# Reading a minibinder's interface with a Burkholderia cupin

Our target is a cupin domain-containing protein from Burkholderia, or possibly one domain of it: MQIVDVLGIAGQIDVRYFNRVVARSGDQVVRMSVMTEPFGWHRHDNADEVFVGIDGTLVLEVLEGDAVACVRLQRGQLATVPRGTVHRTRPEGGRSVNLTVESADASTEWCDGPAT

We start from this 77-residue minibinder: NTLQQGPNQLFTPEALAAFKQLVALAEKKLGPDVYVNPEIDYEKNEMKLIVIKRNKEEFLFKFDPETGEAEYVKKLR

The predicted pose of the binder on its target:
């Protein structure tokens, strides 16, 4: 058993968007993200995705029909994005760190965002 | 060279240097507006970088610890 220092890893990172697997539990993987720019609109048709706020504020934007619902995840808060839900993430205040939990075989389908 | 001792630890100085070389190469080839996802194969002591442009094109880069060089491998999609 090894401790993973997520905030320590995040402190080594200076790129627009960074993602890395940091733990596994059965068929689920825990990933970390560090971002200073939005990550694009996408969906996972085969896996639900849990987001956990770690540092800064993560804005999780979700398409509900033609509308966008926004959820702000601060440190210690989490939300689940159901499979097939088109979503994206962006930092508020310049930088955010979060975890995600999803199936190791989750697929990513890039999507257009809301209609203009 | 050992890029990382054990899984999921802080980047060693060697792994961080490899990561920075990969990012620099990716930005030179593709421009600075990219997303990066490194993967370390701890058994082979290799680092790969998946790089995604805003137009959703994905590219694979690899750091070879034997040569000490980062290289572009292929377009993924």
């Amino acid at each position: 058993m090894q401790i993973v220092d997520v905030l320590g890893i995040a402190g080594q990172i200076d790129v627009r968007y960074f993602n890395r697997v940091v733990a596994r539990s059965g068929d689920q993987v825990v990933r970390m993200s560090v971002m200073t720019e939005p990550f694009g609109w996408h969906r996972h048709d085969n896996a639900d995705e849990v987001f956990v706020g770690i540092d800064g504020t993560l804005v999780l934007e979700v398409l509900e029909g033609d509308a966008v619902a926004c959820v702000r995840l601060q440190r210690g808060q989490l939300a689940t994005v159901p499979r097939g839900t088109v979503h994206r993430t962006r930092p508020e205040g310049g930088r955010s760190v979060n975890l995600t939990v999803e199936s190791a075989d989750a697929s990513t389908e890039w999507c257009d965002g809301p209609a203009t | 060279n050992t890029l990382q001792q054990g899984p999921n630890q802080l980047f060693t100085p060697e792994a961080l240097a490899a990561f920075k070389q990969l990012v620099a190469l990716a930005e030179k080839k593709l421009g600075p507006d990219v997303y990066v996802n490194p993967e370390i194969d701890y058994e082979k002591n290799e680092m790969k970088l998946i790089v995604i442009k805003r137009n959703k094109e994905e590219f694979l880069f690899k750091f070879d610890p034997e040569t000490g060089e980062a290289e572009y491998v292929k377009k993924l999609r």

Let's walk across the site. The binder's N-terminal loop lies along the target's first residues and a short helix bearing Gly8, Ile9 and Gln12. Its first helix covers target Val15 and Phe18, while its first strand pairs with target Tyr17 and Asn19. Farther out, its later strands reach target Thr108 and Trp110.

Every structure and binding change here is computed, with nothing measured. We compare each candidate with the best so far, the working design.

## The loops facing target Gln12 and Arg16

We begin with binder Phe11 to Ser. The phenylalanine rests against target Phe18 and Arg20, and its backbone hydrogen-bonds to target Gln12. Predicted binding is far weaker. No reliable bound arrangement emerges, perhaps because a small polar side chain cannot supply the hydrophobic bulk this spot needs.

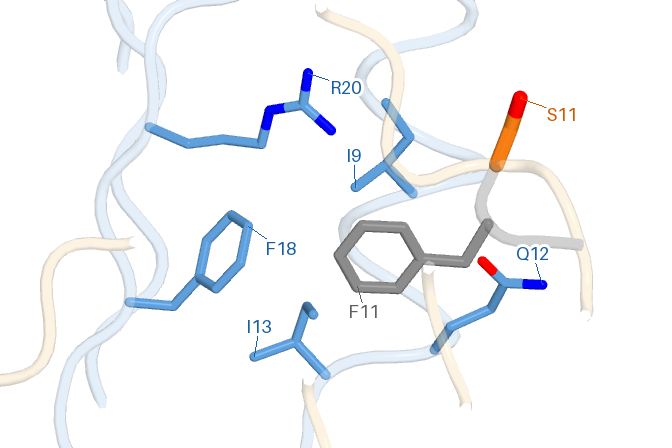
Binder Phe11 (gray) to Ser (orange), with target Ile9, Gln12, Ile13, Phe18 and Arg20 in blue. Dashes in these pictures mark polar contacts in a single prediction; the description keeps to bonds found in a majority of the models.

Next is binder Pro32 to Ala, at a loop position whose backbone hydrogen-bonds to target Arg16. The replacement is predicted to be neutral, so proline stays. Alanine makes the same bond, suggesting that the ring matters little.

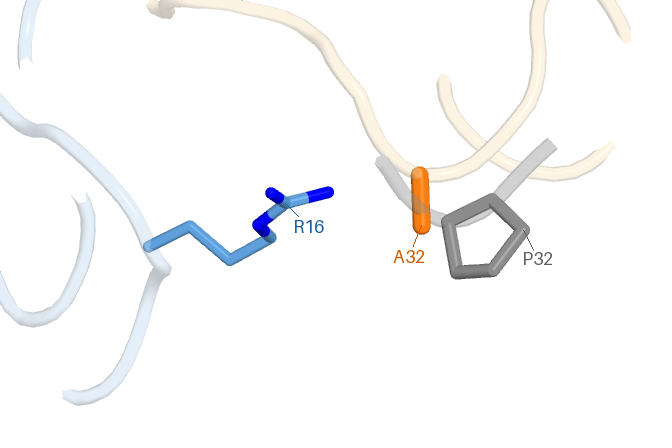
Binder Pro32 to Ala, beside target Arg16.

Nearby we have binder Val34 to Asp, where the valine only grazes target Arg16. This is predicted to be deleterious. The complex can no longer be placed with confidence, and so slight an original contact does not explain why.

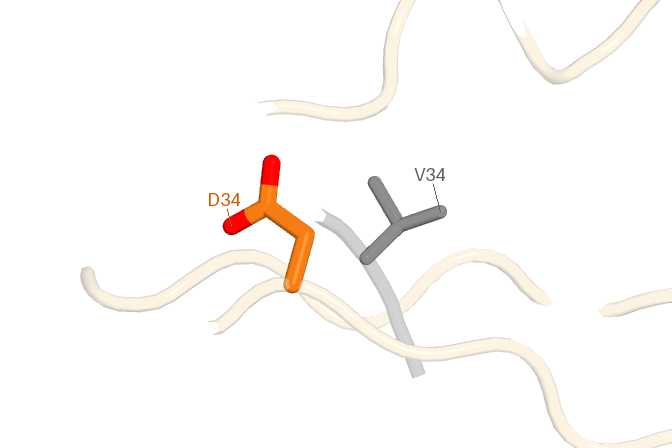
Binder Val34 to Asp, laid onto the earlier design's pose, with no target residue near enough to draw.

## The N-terminal loop

Now take two binder replacements together, Leu10 to Ile and Phe11 to Leu. Leu10 sits against target Gly8, Ile9 and Gln12, and Phe11 against target Phe18 and Arg20. Predicted binding is stronger, and this becomes the working design.

Ile10 meets target Asp5, Gly8 and Ile9, while Leu11 leans on target Gln12 and keeps the backbone bond. Binder Asn8 also gains backbone pairing with target Asp5. The loop may be better seated, though this candidate cannot separate the two replacements.

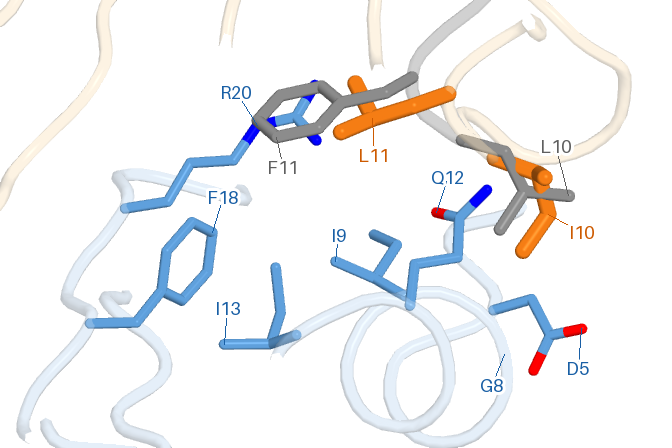
Binder Leu10 to Ile and Phe11 to Leu, among target Asp5, Gly8, Ile9, Gln12, Phe18 and Arg20.

What about binder Gln9 to Thr? The glutamine hydrogen-bonds to target Gln2 and touches target Val4. Here predicted binding weakens. Threonine bonds to the backbone of target Ile3, Val4 and Asp5, but binder Asn8 loses its hold on target Ile3 and Asp5, and binder Ile10 leaves target Ile9. The branched residue seems to gain contacts at its neighbours' expense.

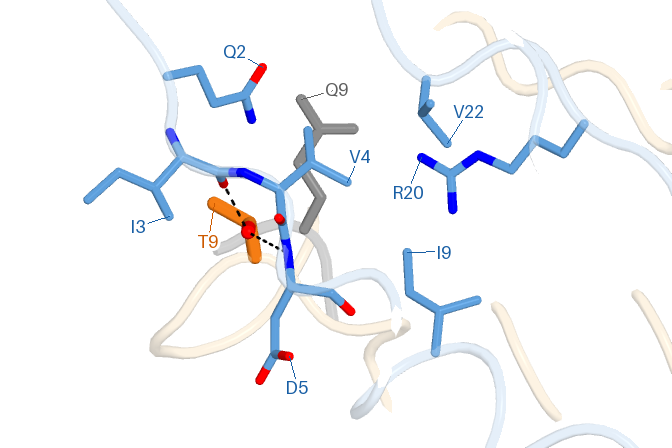
Binder Gln9 to Thr, with target Gln2, Ile3, Val4, Asp5 and Arg20.

## The patch around target Phe18

In the binder's first helix, we try Phe19 to Arg. The ring lies against target Val15 and Phe18. The change is predicted to be severely damaging. We get no dependable pose, plausibly because a charged group suits this hydrophobic patch poorly.

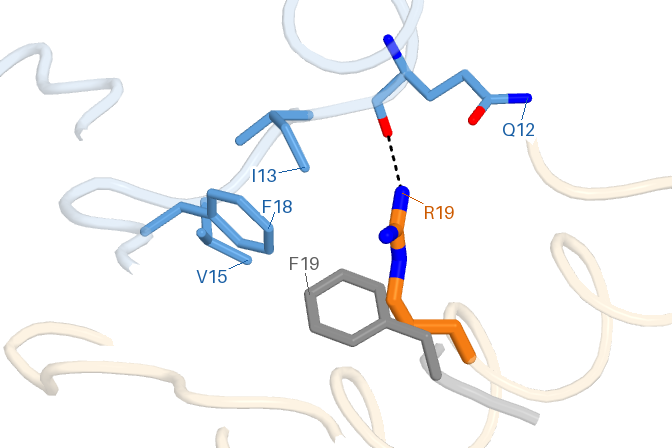
Binder Phe19 to Arg, facing target Gln12, Ile13, Val15 and Phe18.

On the first strand comes binder Pro38 to Thr. This proline also contacts target Phe18. Predicted binding is much weaker, and again the placement is uncertain. A polar, beta-branched side chain may fit badly beside the target's aromatic ring.

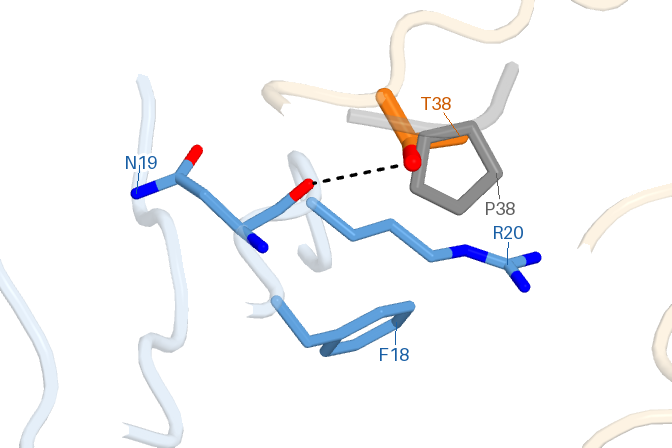
Binder Pro38 to Thr, near target Phe18, Asn19 and Arg20.

Stay with that proline against target Phe18, and consider binder Pro38 to Leu. It is predicted to be highly advantageous, and joins the working design.

Leucine keeps the contact and adds backbone pairing with target Asn19. Meanwhile, binder Phe19 shifts from target Val15 to Ile13, and binder Val36 leaves target Val15. Unlike proline, leucine has a backbone NH to donate. But so does threonine, so the likely lesson is that strand pairing and hydrophobic fit work together.

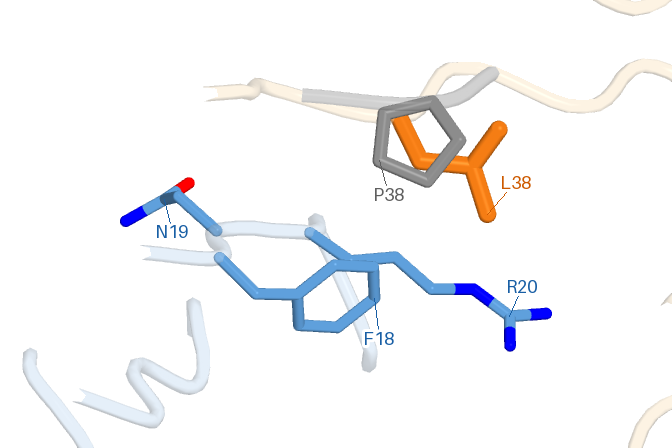
Binder Pro38 to Leu, near target Phe18, Asn19 and Arg20.

Our next candidate combines binder Phe19 to Ala with Tyr35 to Phe. Phe19 covers target Ile13 and Phe18. Tyr35 touches target Tyr17 and Phe39 and hydrogen-bonds to the backbone of target Pro38. The pair is predicted to be strongly deleterious.

Alanine scarcely reaches target Ile13, and Phe35 keeps its aromatic neighbours but lacks the hydroxyl for that bond. Either loss could be responsible.

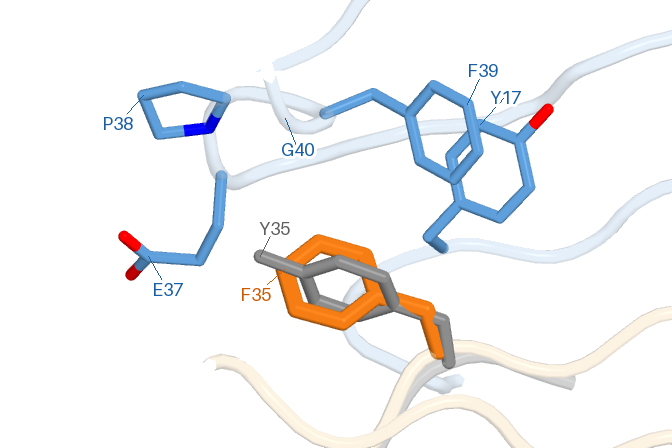
Binder Tyr35 to Phe, with target Tyr17, Pro38 and Phe39.

## Along the target's short helix and N-terminus

Binder Ile10 to Leu restores the starting residue, at a position now touching target Asp5, Gly8 and Ile9. Predicted binding is essentially unchanged, and we keep isoleucine. Leucine holds those contacts and adds target Gln12. With the two apparently interchangeable, the earlier paired gain probably owes more to binder Leu11.

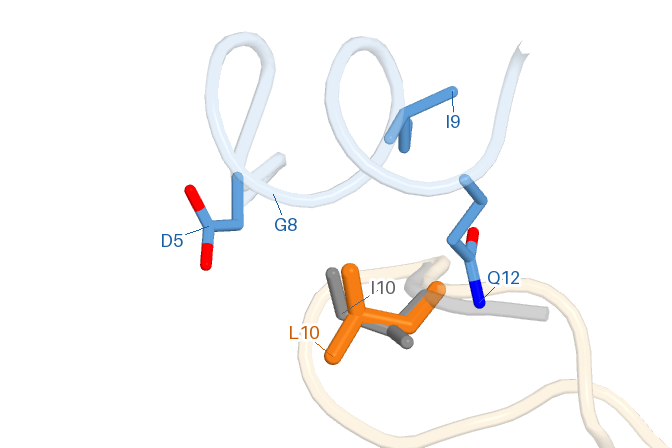
Binder Ile10 to Leu, against target Asp5, Gly8, Ile9 and Gln12.

Next door is binder Leu11 to Thr. The leucine both rests on target Gln12 and bonds to it through the backbone. We see far weaker predicted binding.

Threonine merely brushes the target helix, and binder Gln5 and Asn8 lose contacts with the target's N-terminus. Gains elsewhere, including a salt bridge from binder Lys20 to target Asp14, do not compensate. As with serine, a small polar residue seems unable to anchor the loop.

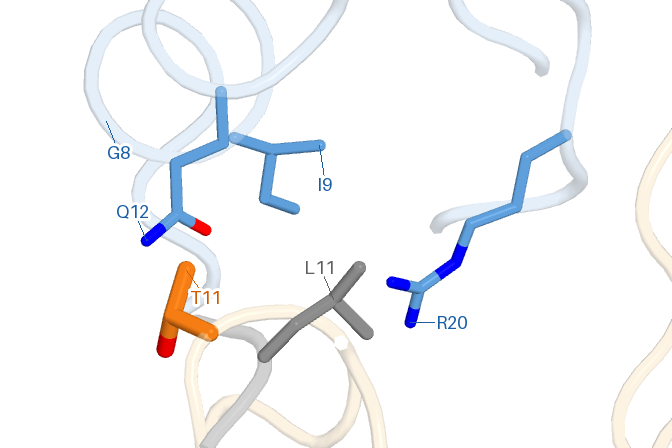
Binder Leu11 to Thr, with target Gly8, Ile9, Gln12 and Arg20.

Now pair binder Ile10 to Met with Ile40 to Val. Ile10 contacts target Asp5, Gly8 and Ile9, while Ile40 just skims target Arg20. The combination is predicted to be tolerated, without gain, so the working design stands.

Methionine trades target Ile9 for Gln12, binder Leu11 stops resting on that glutamine, and Val40 has no lasting target contact. Position 10 appears to accept several sizeable hydrophobic shapes.

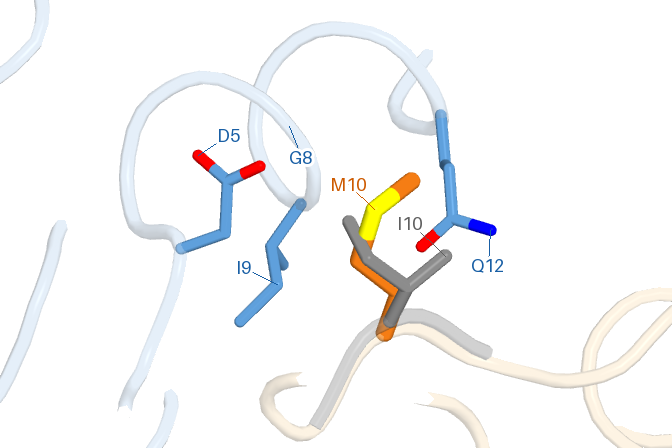
Binder Ile10 to Met, beside target Asp5, Gly8, Ile9 and Gln12.

Then we have binder Gln9 to Gly. The glutamine bonds to target Gln2, touches target Val4 and reaches target Arg20 through a backbone hydrogen bond. The replacement is predicted to be beneficial, and we carry it forward.

Glycine retains only the bond to target Arg20, while binder Pro32 regains its backbone bond to target Arg16. Local contacts do not explain the gain, but glycine's backbone freedom may ease strain in the loop.

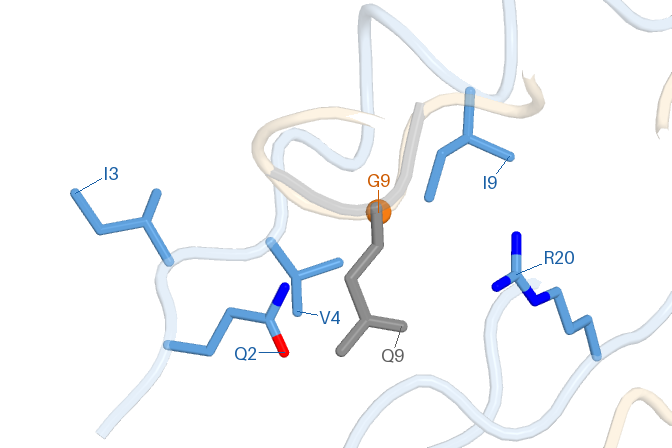
Binder Gln9 to Gly, with target Gln2, Ile3, Val4, Ile9 and Arg20.

Consider binder Ile10 to Val together with Phe19 to Trp. The isoleucine meets target Asp5, Gly8 and Ile9, and the phenylalanine meets target Ile13 and Phe18. Predicted binding weakens sharply.

Valine reaches only target Gly8, tryptophan adds target Val15, and binder Pro32 loses its bond to target Arg16. Valine may be too short or tryptophan too bulky, and we cannot tell which.

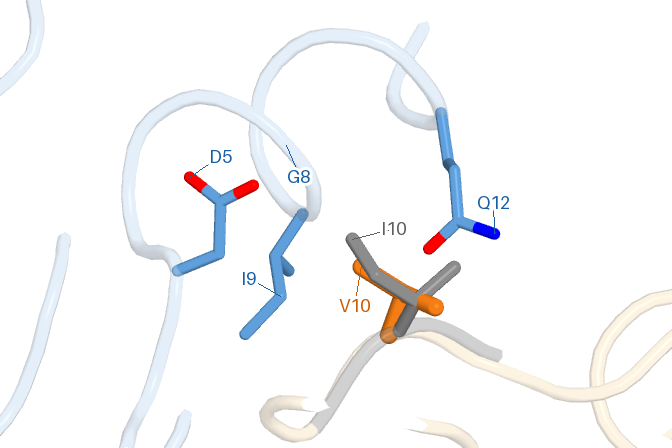
Binder Ile10 to Val, facing target Asp5, Gly8, Ile9 and Gln12.

## The edges of the site

Here the replacements are binder Val23 to Met and Arg77 to Tyr. Val23 touches target Val15 from the helix, and the terminal Arg77 hydrogen-bonds to the backbone of target Thr108. Together they are predicted to be damaging.

Methionine still meets target Val15, but tyrosine finds no stable partner. Binder Ile52, Arg54 and Glu58 also lose contacts with target Phe39, Glu37 and Trp110, respectively. That pattern points toward position 77 without isolating it.

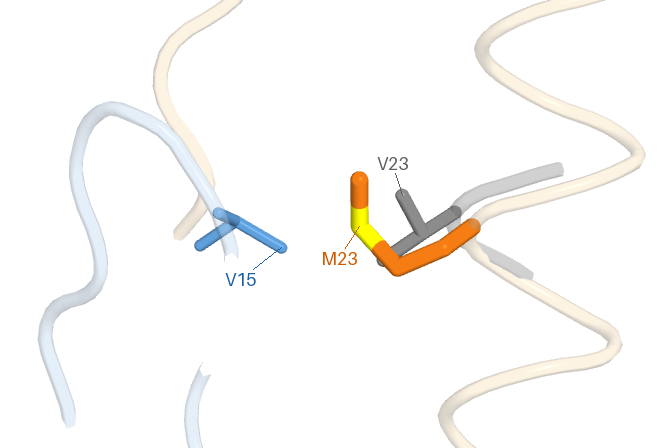
Binder Val23 to Met, next to target Val15.

Back in the N-terminal loop, we take binder Asn8 to Gln. The asparagine touches target Ile3 and pairs backbones with target Asp5. The change is predicted to be neutral, and asparagine stays. Glutamine preserves both interactions, as we might expect when the hydrogen bond belongs to the main chain.

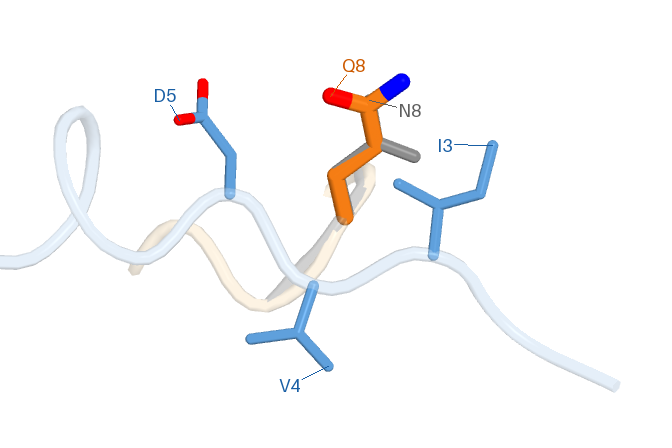
Binder Asn8 to Gln, alongside target Ile3, Val4 and Asp5.

## The whole interface

The best design of the series carries Gln9 to Gly, Leu10 to Ile, Phe11 to Leu and Pro38 to Leu. Its predicted binding is far stronger than the starting design's, and its interface is modelled with confidence.

Here is its sequence: NTLQQGPNGILTPEALAAFKQLVALAEKKLGPDVYVNLEIDYEKNEMKLIVIKRNKEEFLFKFDPETGEAEYVKKLR

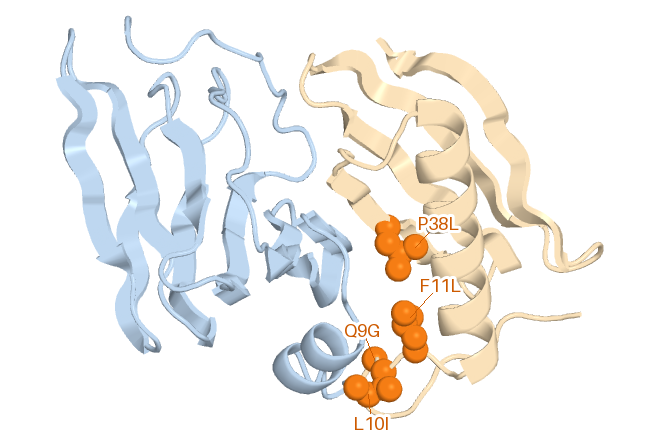
The final complex, with the target pale blue, the binder pale orange and side chains that differ from the start as orange spheres.

So what does this target want? At the centre, the predictions favor hydrophobic cover for target Phe18, supplied by binder Phe19 and Leu38, with binder Val36 and Leu38 pairing along the target strand. In the binder's loop, they favor glycine at 9, a sizeable hydrophobic residue such as isoleucine or leucine at 10, and leucine at 11. Binder positions 8 and 32 bond through their backbones and tolerate the modest changes tried.

The predictions disfavor small polar residues at binder position 11, threonine at 9 or 38, arginine at 19 and aspartate at 34. More tentatively, since the evidence comes from paired replacements, they favor keeping binder Tyr35 and Arg77, with their bonds to the target backbone, and a phenylalanine-sized ring at 19.